The target was a CATRA system-associated protein from Streptomycetaceae, possibly a single domain of it. Its site was mostly helical, mixing charged side chains with aromatic and aliphatic patches.

Target sequence: MAGVDVHVVLTTLENLGGWRMRDDRAWWEVGTALDELRVAVDRDDRDALRAAHRALAFLTPGGARAEPGPAGIPPHLRAQRDLLLNDLAALAAEEAAGDVRHGDSGR

Starting nanobody (VHH): QVQLQESGGGLVQPGGSLRLSCAASGDTIEKYDLGWYRQSPGKQRELVATITHQGVANHVYSVKGRFTISRENAKNAWYLQMNSLKPEDTGVYYCHAYRSSDNSSWGQGTQVTVSS

The predicted pose of the binder on its target:
Amino acid sequence: MAGVDVHVVLTTLENLGGWRMRDDRAWWEVGTALDELRVAVDRDDRDALRAAHRALAFLTPGGARAEPGPAGIPPHLRAQRDLLLNDLAALAAEEAAGDVRHGDSGR
Amino acid sequence: QVQLQESGGGLVQPGGSLRLSCAASGDTIEKYDLGWYRQSPGKQRELVATITHQGVANHVYSVKGRFTISRENAKNAWYLQMNSLKPEDTGVYYCHAYRSSDNSSWGQGTQVTVSS
């Protein structure tokens, strides 16, 4: 279901605001994953969205690939995350409304 | 340390267009991410759009479809094309370039006024 994928991505993006990373290089990797999410959202490409989300989630501090550290989210990445949150929330709402109002959610 | 100078602001009627430029000096822009921000009197500075060093653009809802952020490495500058301007777009527009916690910079701002 398309809505489930979006909610998982929204949750990761919400949590991202509180992440603490080792250094600027670790945040640069997060930035790459955010770029991939942005491209996937803009293309309405659900396979790319799942792939980009997996790449981002893999970077979670304290997870398999990333140790936590002192560096909080840089302002420019917070801005990119906020914009993705807004777009994905709007997409989720539009899909729910489309299912109710038009029955054409397959677009 | 990169230094930024905005230009292209001015007075324009509703429905008009402006193109803002953010010219960089002291470093090349290839590895910087950029955000355009705006501030109305008495309000906090708010994000308008971002573009990453890989060329991936993001726009806030209120400007999506009307504003376009871009970059031109050959001219060492970023741009904000502003179409279908509304009175609520009035403010001082700032660019902010970010490469790392030790390599970021704000411009001085350029005034945009949308009034009949």
């Amino acid at each position: 279901m398309a809505g489930v994928d979006v909610h998982v991505v929204l949750t990761t993006l919400e949590n991202l605001g509180g992440w603490r990373m080792r250094d600027d290089r670790a945040w640069w990797e997060v930035g790459t994953a955010l770029d991939e999410l942005r491209v996937a959202v803009d293309r309405d490409d659900r396979d790319a969205l799942r792939a980009a989300h997996r790449a981002l989630a893999f970077l979670t501090p304290g997870g398999a690939r990333a140790e936590p550290g002192p560096a909080g989210i840089p302002p420019h990445l917070r801005a990119q995350r906020d914009l993705l949150l807004n777009d994905l929330a709007a997409l989720a709402a539009e899909e729910a409304a489309g299912d109710v109002r038009h029955g054409d959610s397959g677009r | 340390q990169v230094q930024l100078q905005e230009s292209g602001g001015g007075l324009v009627q509703p429905g008009g267009s402006l193109r803002l430029s953010c010219a960089a000096s002291g470093d090349t822009i290839e590895k910087y991410d950029l955000g355009w921000y705006r501030q109305s009197p008495g309000k906090q500075r708010e994000l308008v759009a971002t573009i990453t060093h890989q060329g991936v653009a993001n726009h806030v809802y209120s400007v999506k479809g009307r504003f376009t952020i871009s970059r031109e490495n050959a001219k060492n500058a970023w741009y904000l094309q502003m179409n279908s301007l509304k009175p609520e777009d009035t403010g001082v527009y700032y660019c902010h370039a970010y490469r790392s916690s030790d390599n970021s910079s704000w411009g001085q701002g350029t005034q945009v006024t949308v009034s009949s």

All structures and changes in binding described here came from computation, not measurement. Numbering runs sequentially along each chain and follows no antibody scheme.

In the starting binder, Asp33 of CDR1 hydrogen-bonded to target His76. CDR2 lay against target Trp28, Asp35, Arg38 and Val39, while CDR3 reached target Asp24, Pro74 and His76. The framework added contacts with target Ala79, Leu83 and Asp87. Each variant was made from the best design so far, the incumbent, and compared with it.

## Variant 1

With p.Lys31Arg/p.Thr52Ser/p.Tyr98Phe, the modelled interaction got much stronger, and this variant became the incumbent. In CDR2, Ser52 kept threonine's hydrogen bond to target Asp35 without its packing, and binder Gln54 gained a hydrogen bond to the same aspartate. In CDR3, Phe98 rested on target Pro74 and His76 as tyrosine had, while CDR1 residue 31 still only grazed target Trp28. Removing threonine's methyl group may have let CDR2 settle around the aspartate, but no substitution was tested alone.

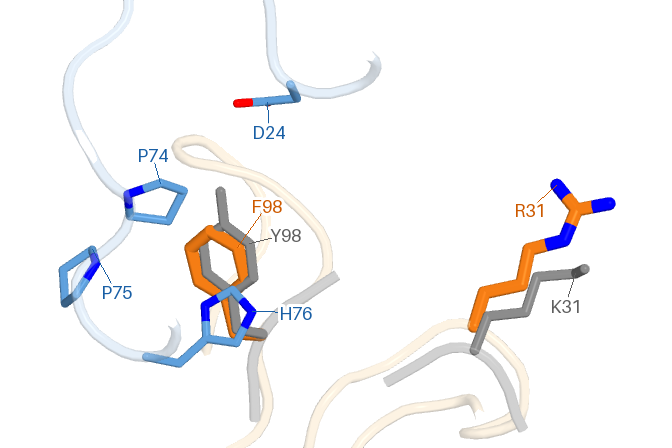
Substitutions p.Tyr98Phe/p.Lys31Arg, with old side chains in gray, new ones in orange and target Asp24, Pro74, Pro75 and His76 in blue. Only one of the repeated predictions is pictured each time, with dashes for its possible hydrogen bonds; only those that persist from model to model count as bonds in the text.

## Variant 2

The combination p.Ser52Gly/p.Asn58Glu/p.Phe98Gly ranked far worse and could not be placed reliably on the target. The glycines removed the hydroxyl that bonded target Asp35 and the ring that covered target Pro74 and His76. Glutamate in CDR2 might have complemented target Arg38, but any such benefit was insufficient.

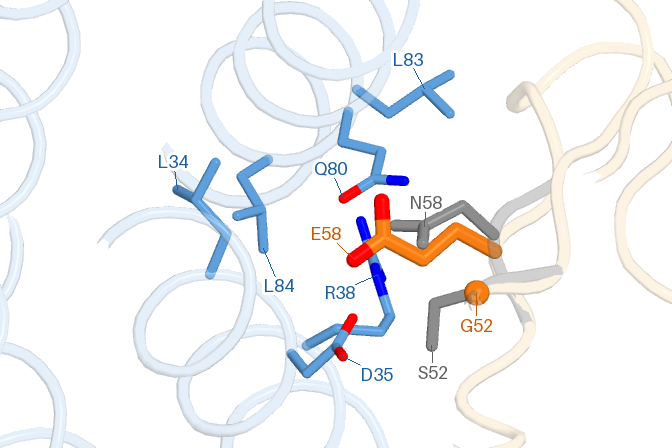
Substitutions p.Asn58Glu/p.Ser52Gly, laid onto the incumbent's pose, with target Asp35, Arg38 and Leu83.

## Variant 3

After p.Ser52Thr/p.Asn58Ile/p.Phe98Tyr, the modelled interaction was much weaker. Binder Asn58 had hydrogen-bonded to target Arg38 and pressed against both it and Leu83. Isoleucine, with no polar group, lost the bond and lay against target Arg38 and Gln80. The other two substitutions undid part of the first variant, so they could equally have caused the decline.

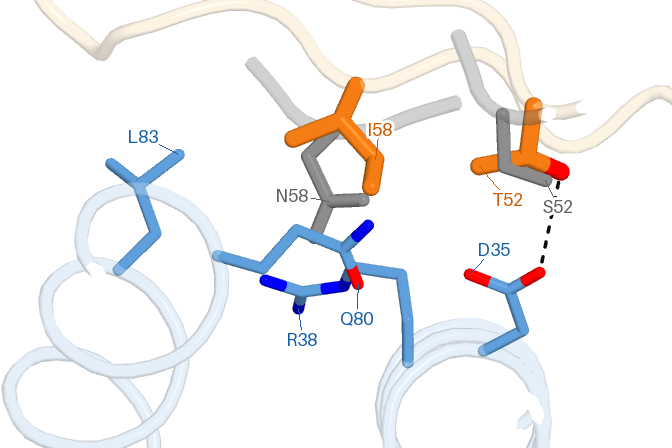
Substitutions p.Asn58Ile/p.Ser52Thr with target Asp35, Arg38, Gln80 and Leu83.

## Variant 4

The variant carrying p.Arg31Lys/p.Asp33Asn/p.Val56Leu ranked far worse, and its position was uncertain. Asparagine removed the binder's negative charge beside target His76. Leucine lengthened a CDR2 side chain that had nestled against target Asp35, Arg38 and Val39, possibly spoiling its fit.

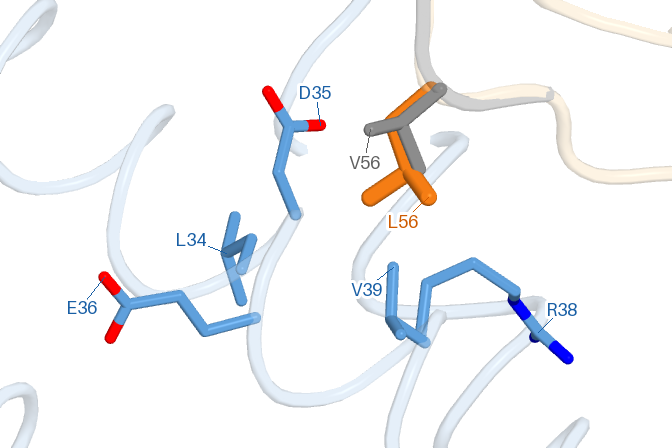
Substitution p.Val56Leu, laid onto the incumbent's pose, with target Asp35, Arg38 and Val39.

## Variant 5

Introducing p.Asn58Ser/p.Arg99Asp/p.Ser101Arg made the modelled interaction much weaker. The binder's shorter Ser58 scarcely reached target Arg38 and Leu83. In CDR3, Arg101 found no stable partner, whereas serine had made a backbone hydrogen bond to target Asp24. Binder Asp99 remained marginal to target Trp28, although binder Ser100 gained contact with that ring. Binder Asp102 came close to target Asp24, suggesting repulsion between the loop and this acidic spot.

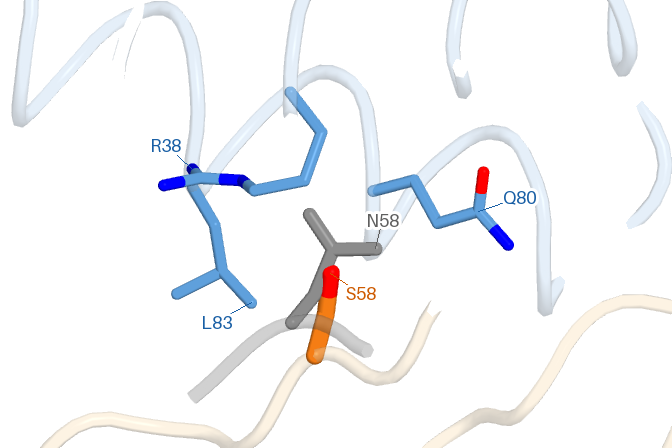
Substitution p.Asn58Ser with target Arg38, Gln80 and Leu83.

## Variant 6

The pair p.Thr50Gln/p.Phe98Gln ranked about level with the incumbent and was not kept. In CDR2, Thr50 had only brushed target Gln80, whereas glutamine hydrogen-bonded to the backbone of target His76. Binder Gln98 also bonded to that histidine but lost target Pro74, and framework Leu47 left target Ala79. The new polar contacts apparently just offset the lost packing.

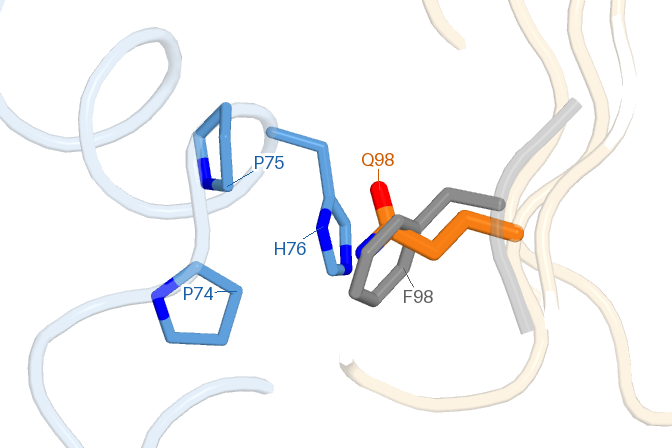
Substitution p.Phe98Gln with target Pro74, Pro75 and His76.

## Variant 7

With p.Ser52Ala/p.Ser101Pro, the design ranked far worse and yielded no dependable complex. Alanine lacked the hydroxyl that had bonded target Asp35. Proline, being rigid and without a backbone NH, may have disrupted CDR3's backbone bond to target Asp24.

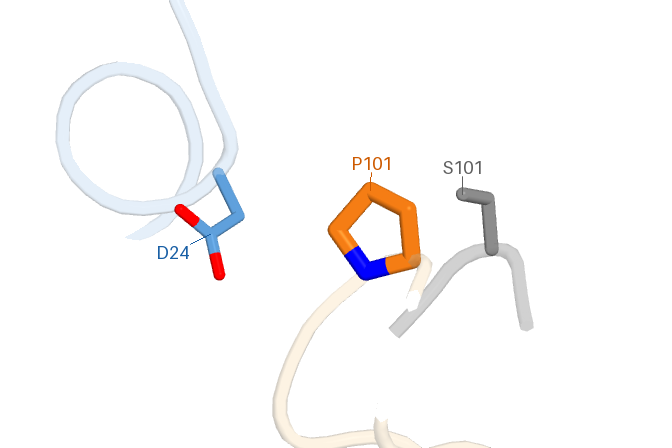
Substitution p.Ser101Pro with target Asp24.

## Variant 8

The substitutions p.Thr50Phe/p.Val56Ile/p.Ala57Leu left the modelled interaction essentially unchanged, and the incumbent stayed. Within CDR2, Phe50 settled against target His76 and Gln80, Ile56 preserved valine's contacts, and Leu57 had no steady partner. Framework Tyr37 and Leu47 also gained contacts around target His76, but binder Asn58 lost its hold on target Arg38 and Leu83. The gains and losses seemed to cancel.

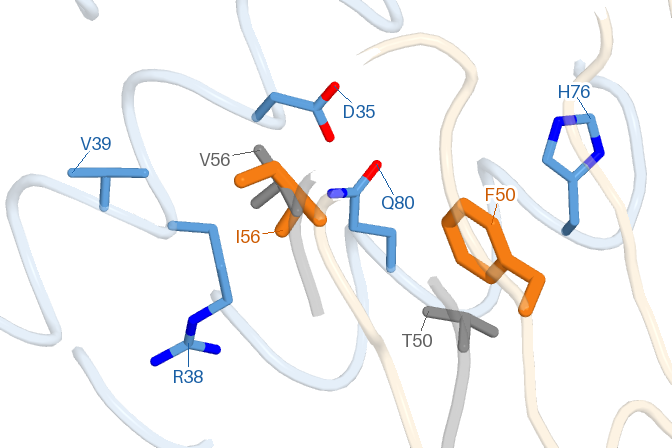
Substitutions p.Val56Ile/p.Thr50Phe with target Asp35, Arg38, Val39, His76 and Gln80.

## Variant 9

For p.Val56Gln/p.Arg99Gln/p.Ser100Ala, the modelled interaction weakened sharply. The binder's polar Gln56 lost valine's hydrophobic contact with target Val39. In CDR3, Gln99 still only skimmed target Trp28, Ala100 touched that ring instead of target Asp24, and Ser101 lost its bond to the aspartate. Binder Asn58 also left target Leu83, so both loops seemed to loosen.

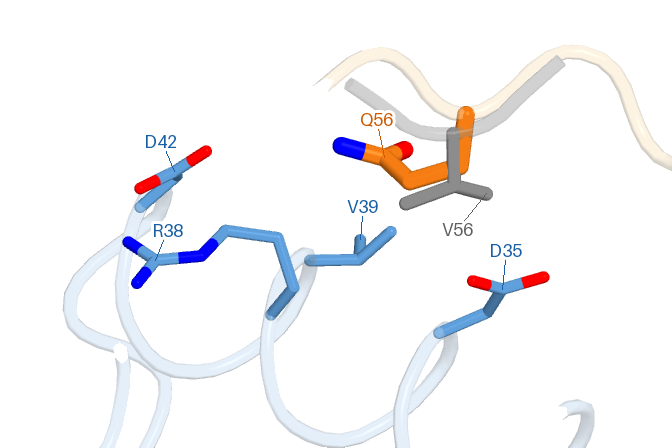
Substitution p.Val56Gln with target Asp35, Arg38, Val39 and Asp42.

## Variant 10

Combining p.Asp33Asn/p.Val56Thr/p.Arg99Met gave a far worse ranking and no trustworthy placement. Threonine matched valine's shape but brought a hydroxyl to the position facing target Val39, while asparagine again neutralized the partner of target His76. Either seemed a likelier cause than replacing binder Arg99, which had hardly met the target.

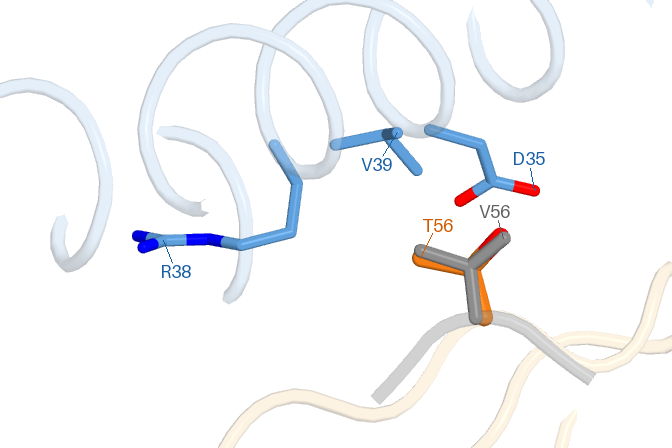
Substitution p.Val56Thr with target Asp35, Arg38 and Val39.

## Variant 11

The pair p.Arg31Lys/p.Asn58Arg ranked far worse, with its orientation unresolved. Arginine replaced the neutral amide that had bonded target Arg38, probably setting two positive charges against each other. Binder residue 31 had been peripheral, though its reversion could have contributed.

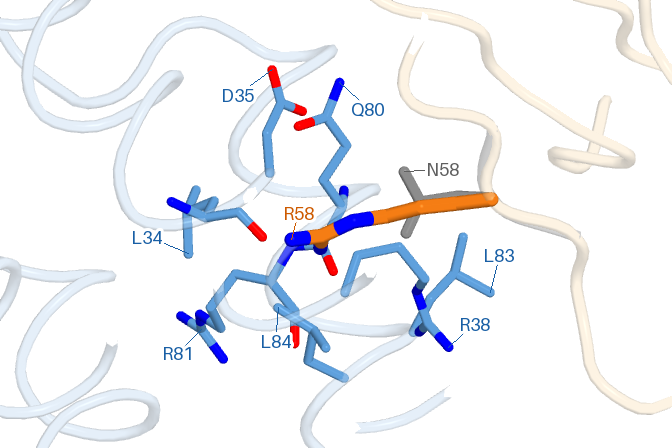
Substitution p.Asn58Arg, laid onto the incumbent's pose, with target Asp35, Arg38, Gln80 and Leu83.

## Variant 12

Under p.Asp33Trp/p.Ser52Asp/p.Val56Thr, the modelled interaction became much weaker, and no clear binding mode emerged. Tryptophan put a bulky ring where a small acid had bonded target His76. Binder Asp52 probably repelled target Asp35, and threonine again made a hydrophobic position more polar.

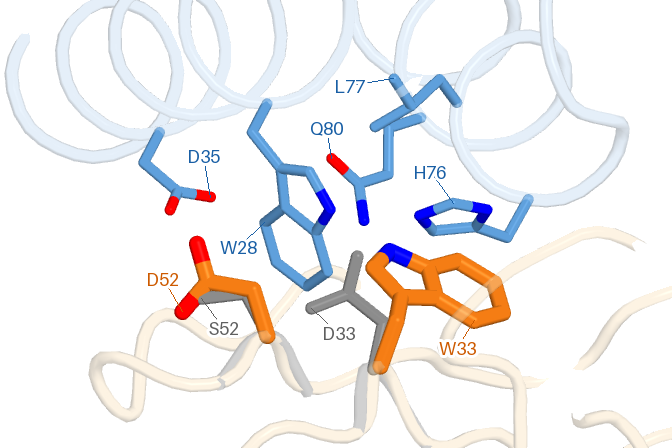
Substitutions p.Asp33Trp/p.Ser52Asp, laid onto the incumbent's pose, with target Trp28, Asp35 and His76.

## Variant 13

The set p.Asp33Arg/p.Val56Ala/p.Ser100Ala ranked far below the incumbent and could not be positioned with certainty. Arginine reversed the charge facing target His76. The alanines trimmed side chains that had rested against target Val39 and Asp24, respectively, so three contact points may have suffered together.

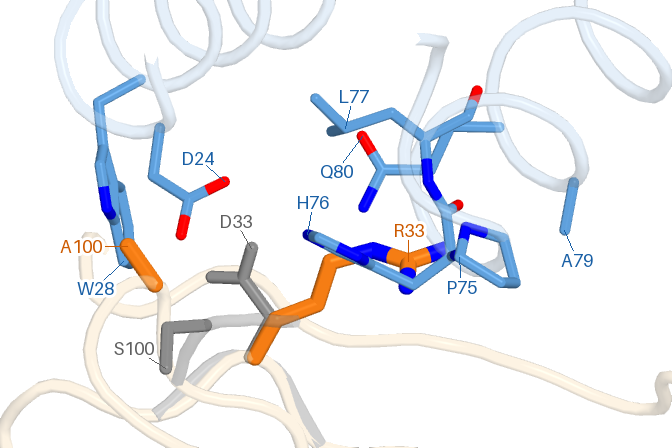
Substitutions p.Asp33Arg/p.Ser100Ala, laid onto the incumbent's pose, with target Asp24, Trp28 and His76.

## Variant 14

With p.His53Trp/p.Val56Asn/p.Ser101Lys, the modelled interaction was far weaker and the complex poorly defined. His53 in CDR2 had lain against target Trp28, where a larger ring may not have fitted. Asparagine probably suited target Val39 less than valine had, and any attraction between the new lysine and target Asp24 did not compensate.

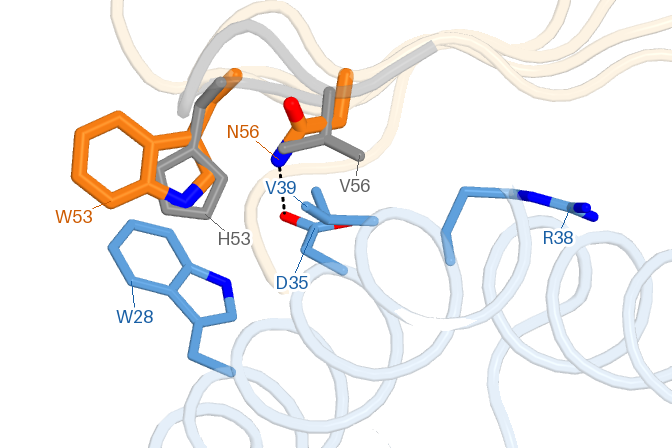
Substitutions p.Val56Asn/p.His53Trp with target Trp28, Asp35, Arg38 and Val39.

## Variant 15

The design bearing p.Ser52Pro/p.His53Phe/p.Ser100Thr ranked far worse and lacked a reliable arrangement on the target. Proline removed the hydroxyl serving target Asp35 and may have distorted CDR2. Its effect could not be separated from the added bulk facing target Trp28 and Asp24.

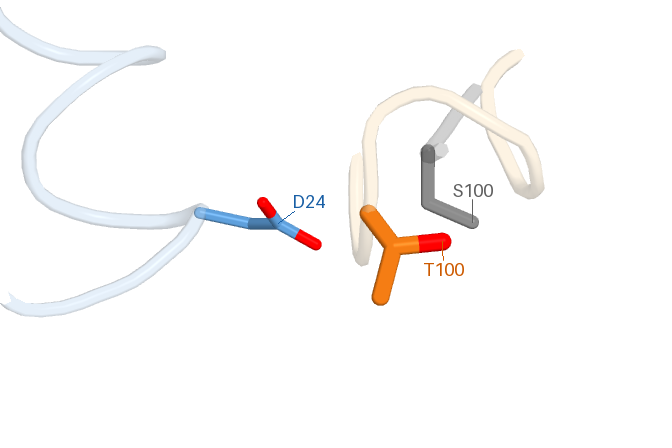
Substitution p.Ser100Thr with target Asp24.

## Variant 16

Following p.Ser52Ala/p.Ala57Leu/p.Ser101Leu, the modelled interaction weakened greatly, leaving the geometry in doubt. Binder Leu57 had been tolerated in Variant 8. The likelier causes were the missing hydroxyl beside target Asp35 and a hydrophobic leucine beside charged target Asp24.

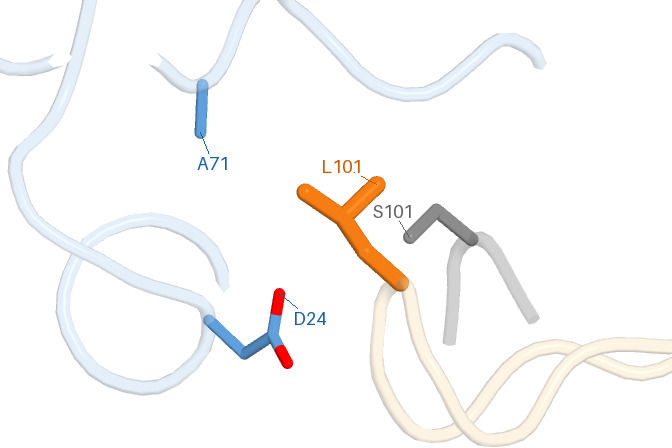
Substitution p.Ser101Leu with target Asp24 and Ala71.

## Variant 17

The pair p.Arg99Tyr/p.Ser101Arg ranked better and became the incumbent. Binder Tyr99 packed against target Trp28, which arginine had only grazed. Binder Arg101 kept the backbone bond to target Asp24, added packing and a salt bridge with it, and hydrogen-bonded to the backbone of target Gly72. Both the aromatic contact and the charge pairing plausibly helped. The same arginine had found no partner in Variant 5, alongside binder Ser58 and Asp99, suggesting that its value depended on context.

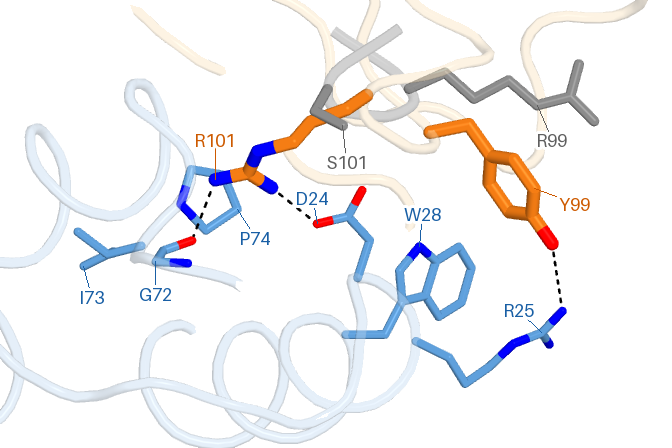
Substitutions p.Ser101Arg/p.Arg99Tyr with target Asp24, Trp28 and Gly72.

## Variant 18

Introducing p.Val56Ala/p.Asn58Arg/p.Ser100Asp made the modelled interaction much weaker, and the binder sat differently. Its Ala56 retained none of valine's contacts. Binder Arg58 left target Arg38, consistent with repulsion, and instead made a hydrogen bond to target Thr32 and a salt bridge with target Glu36. Binder Asp100 stayed against target Asp24, a probably unfavorable pairing of acids.

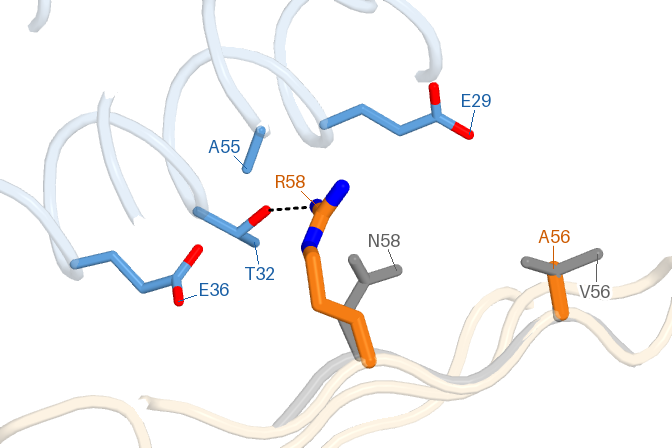
Substitutions p.Asn58Arg/p.Val56Ala, with the incumbent laid onto the new pose, beside target Glu29, Thr32 and Glu36.

## The final design

Variant 17 was the best overall. It carried p.Lys31Arg/p.Thr52Ser/p.Tyr98Phe/p.Arg99Tyr/p.Ser101Arg, ranked far better than the start and had a confidently predicted interface.

Final sequence: QVQLQESGGGLVQPGGSLRLSCAASGDTIERYDLGWYRQSPGKQRELVATISHQGVANHVYSVKGRFTISRENAKNAWYLQMNSLKPEDTGVYYCHAFYSRDNSSWGQGTQVTVSS

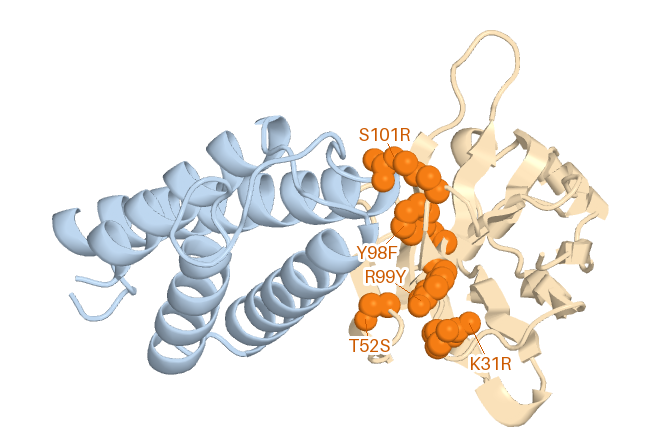
The final complex, with the target in pale blue, the binder in pale orange and side chains that differ from the start as orange spheres.

## What the predictions favored

In CDR2, the predictions favored small or neutral polar partners for the target's charges: Ser52 and Gln54 for target Asp35, and Asn58 for target Arg38. Position 56 suited a beta-branched hydrophobic residue against target Val39, with valine retained and isoleucine tolerated. Every variant replacing binder Asp33, beside target His76, or binder His53, beside target Trp28, ranked far worse. Framework Leu47 and Tyr61 extended the final interface to target Ala79, Leu83, Asn86 and Asp87, but were never varied.

In CDR3, the favored arrangement put Phe98 over target Pro74 and His76, aromatic Tyr99 against target Trp28, and small Ser100 and positive Arg101 at target Asp24. Binder Gln98 was also tolerated alongside Gln50.

Because substitutions always came in groups, these preferences remained inferences. On that evidence, the predictions disfavored replacing binder Ser52 or Asn58, shrinking position 56 or making it polar, placing acids near target Asp24 or Asp35, and setting arginine against target Arg38.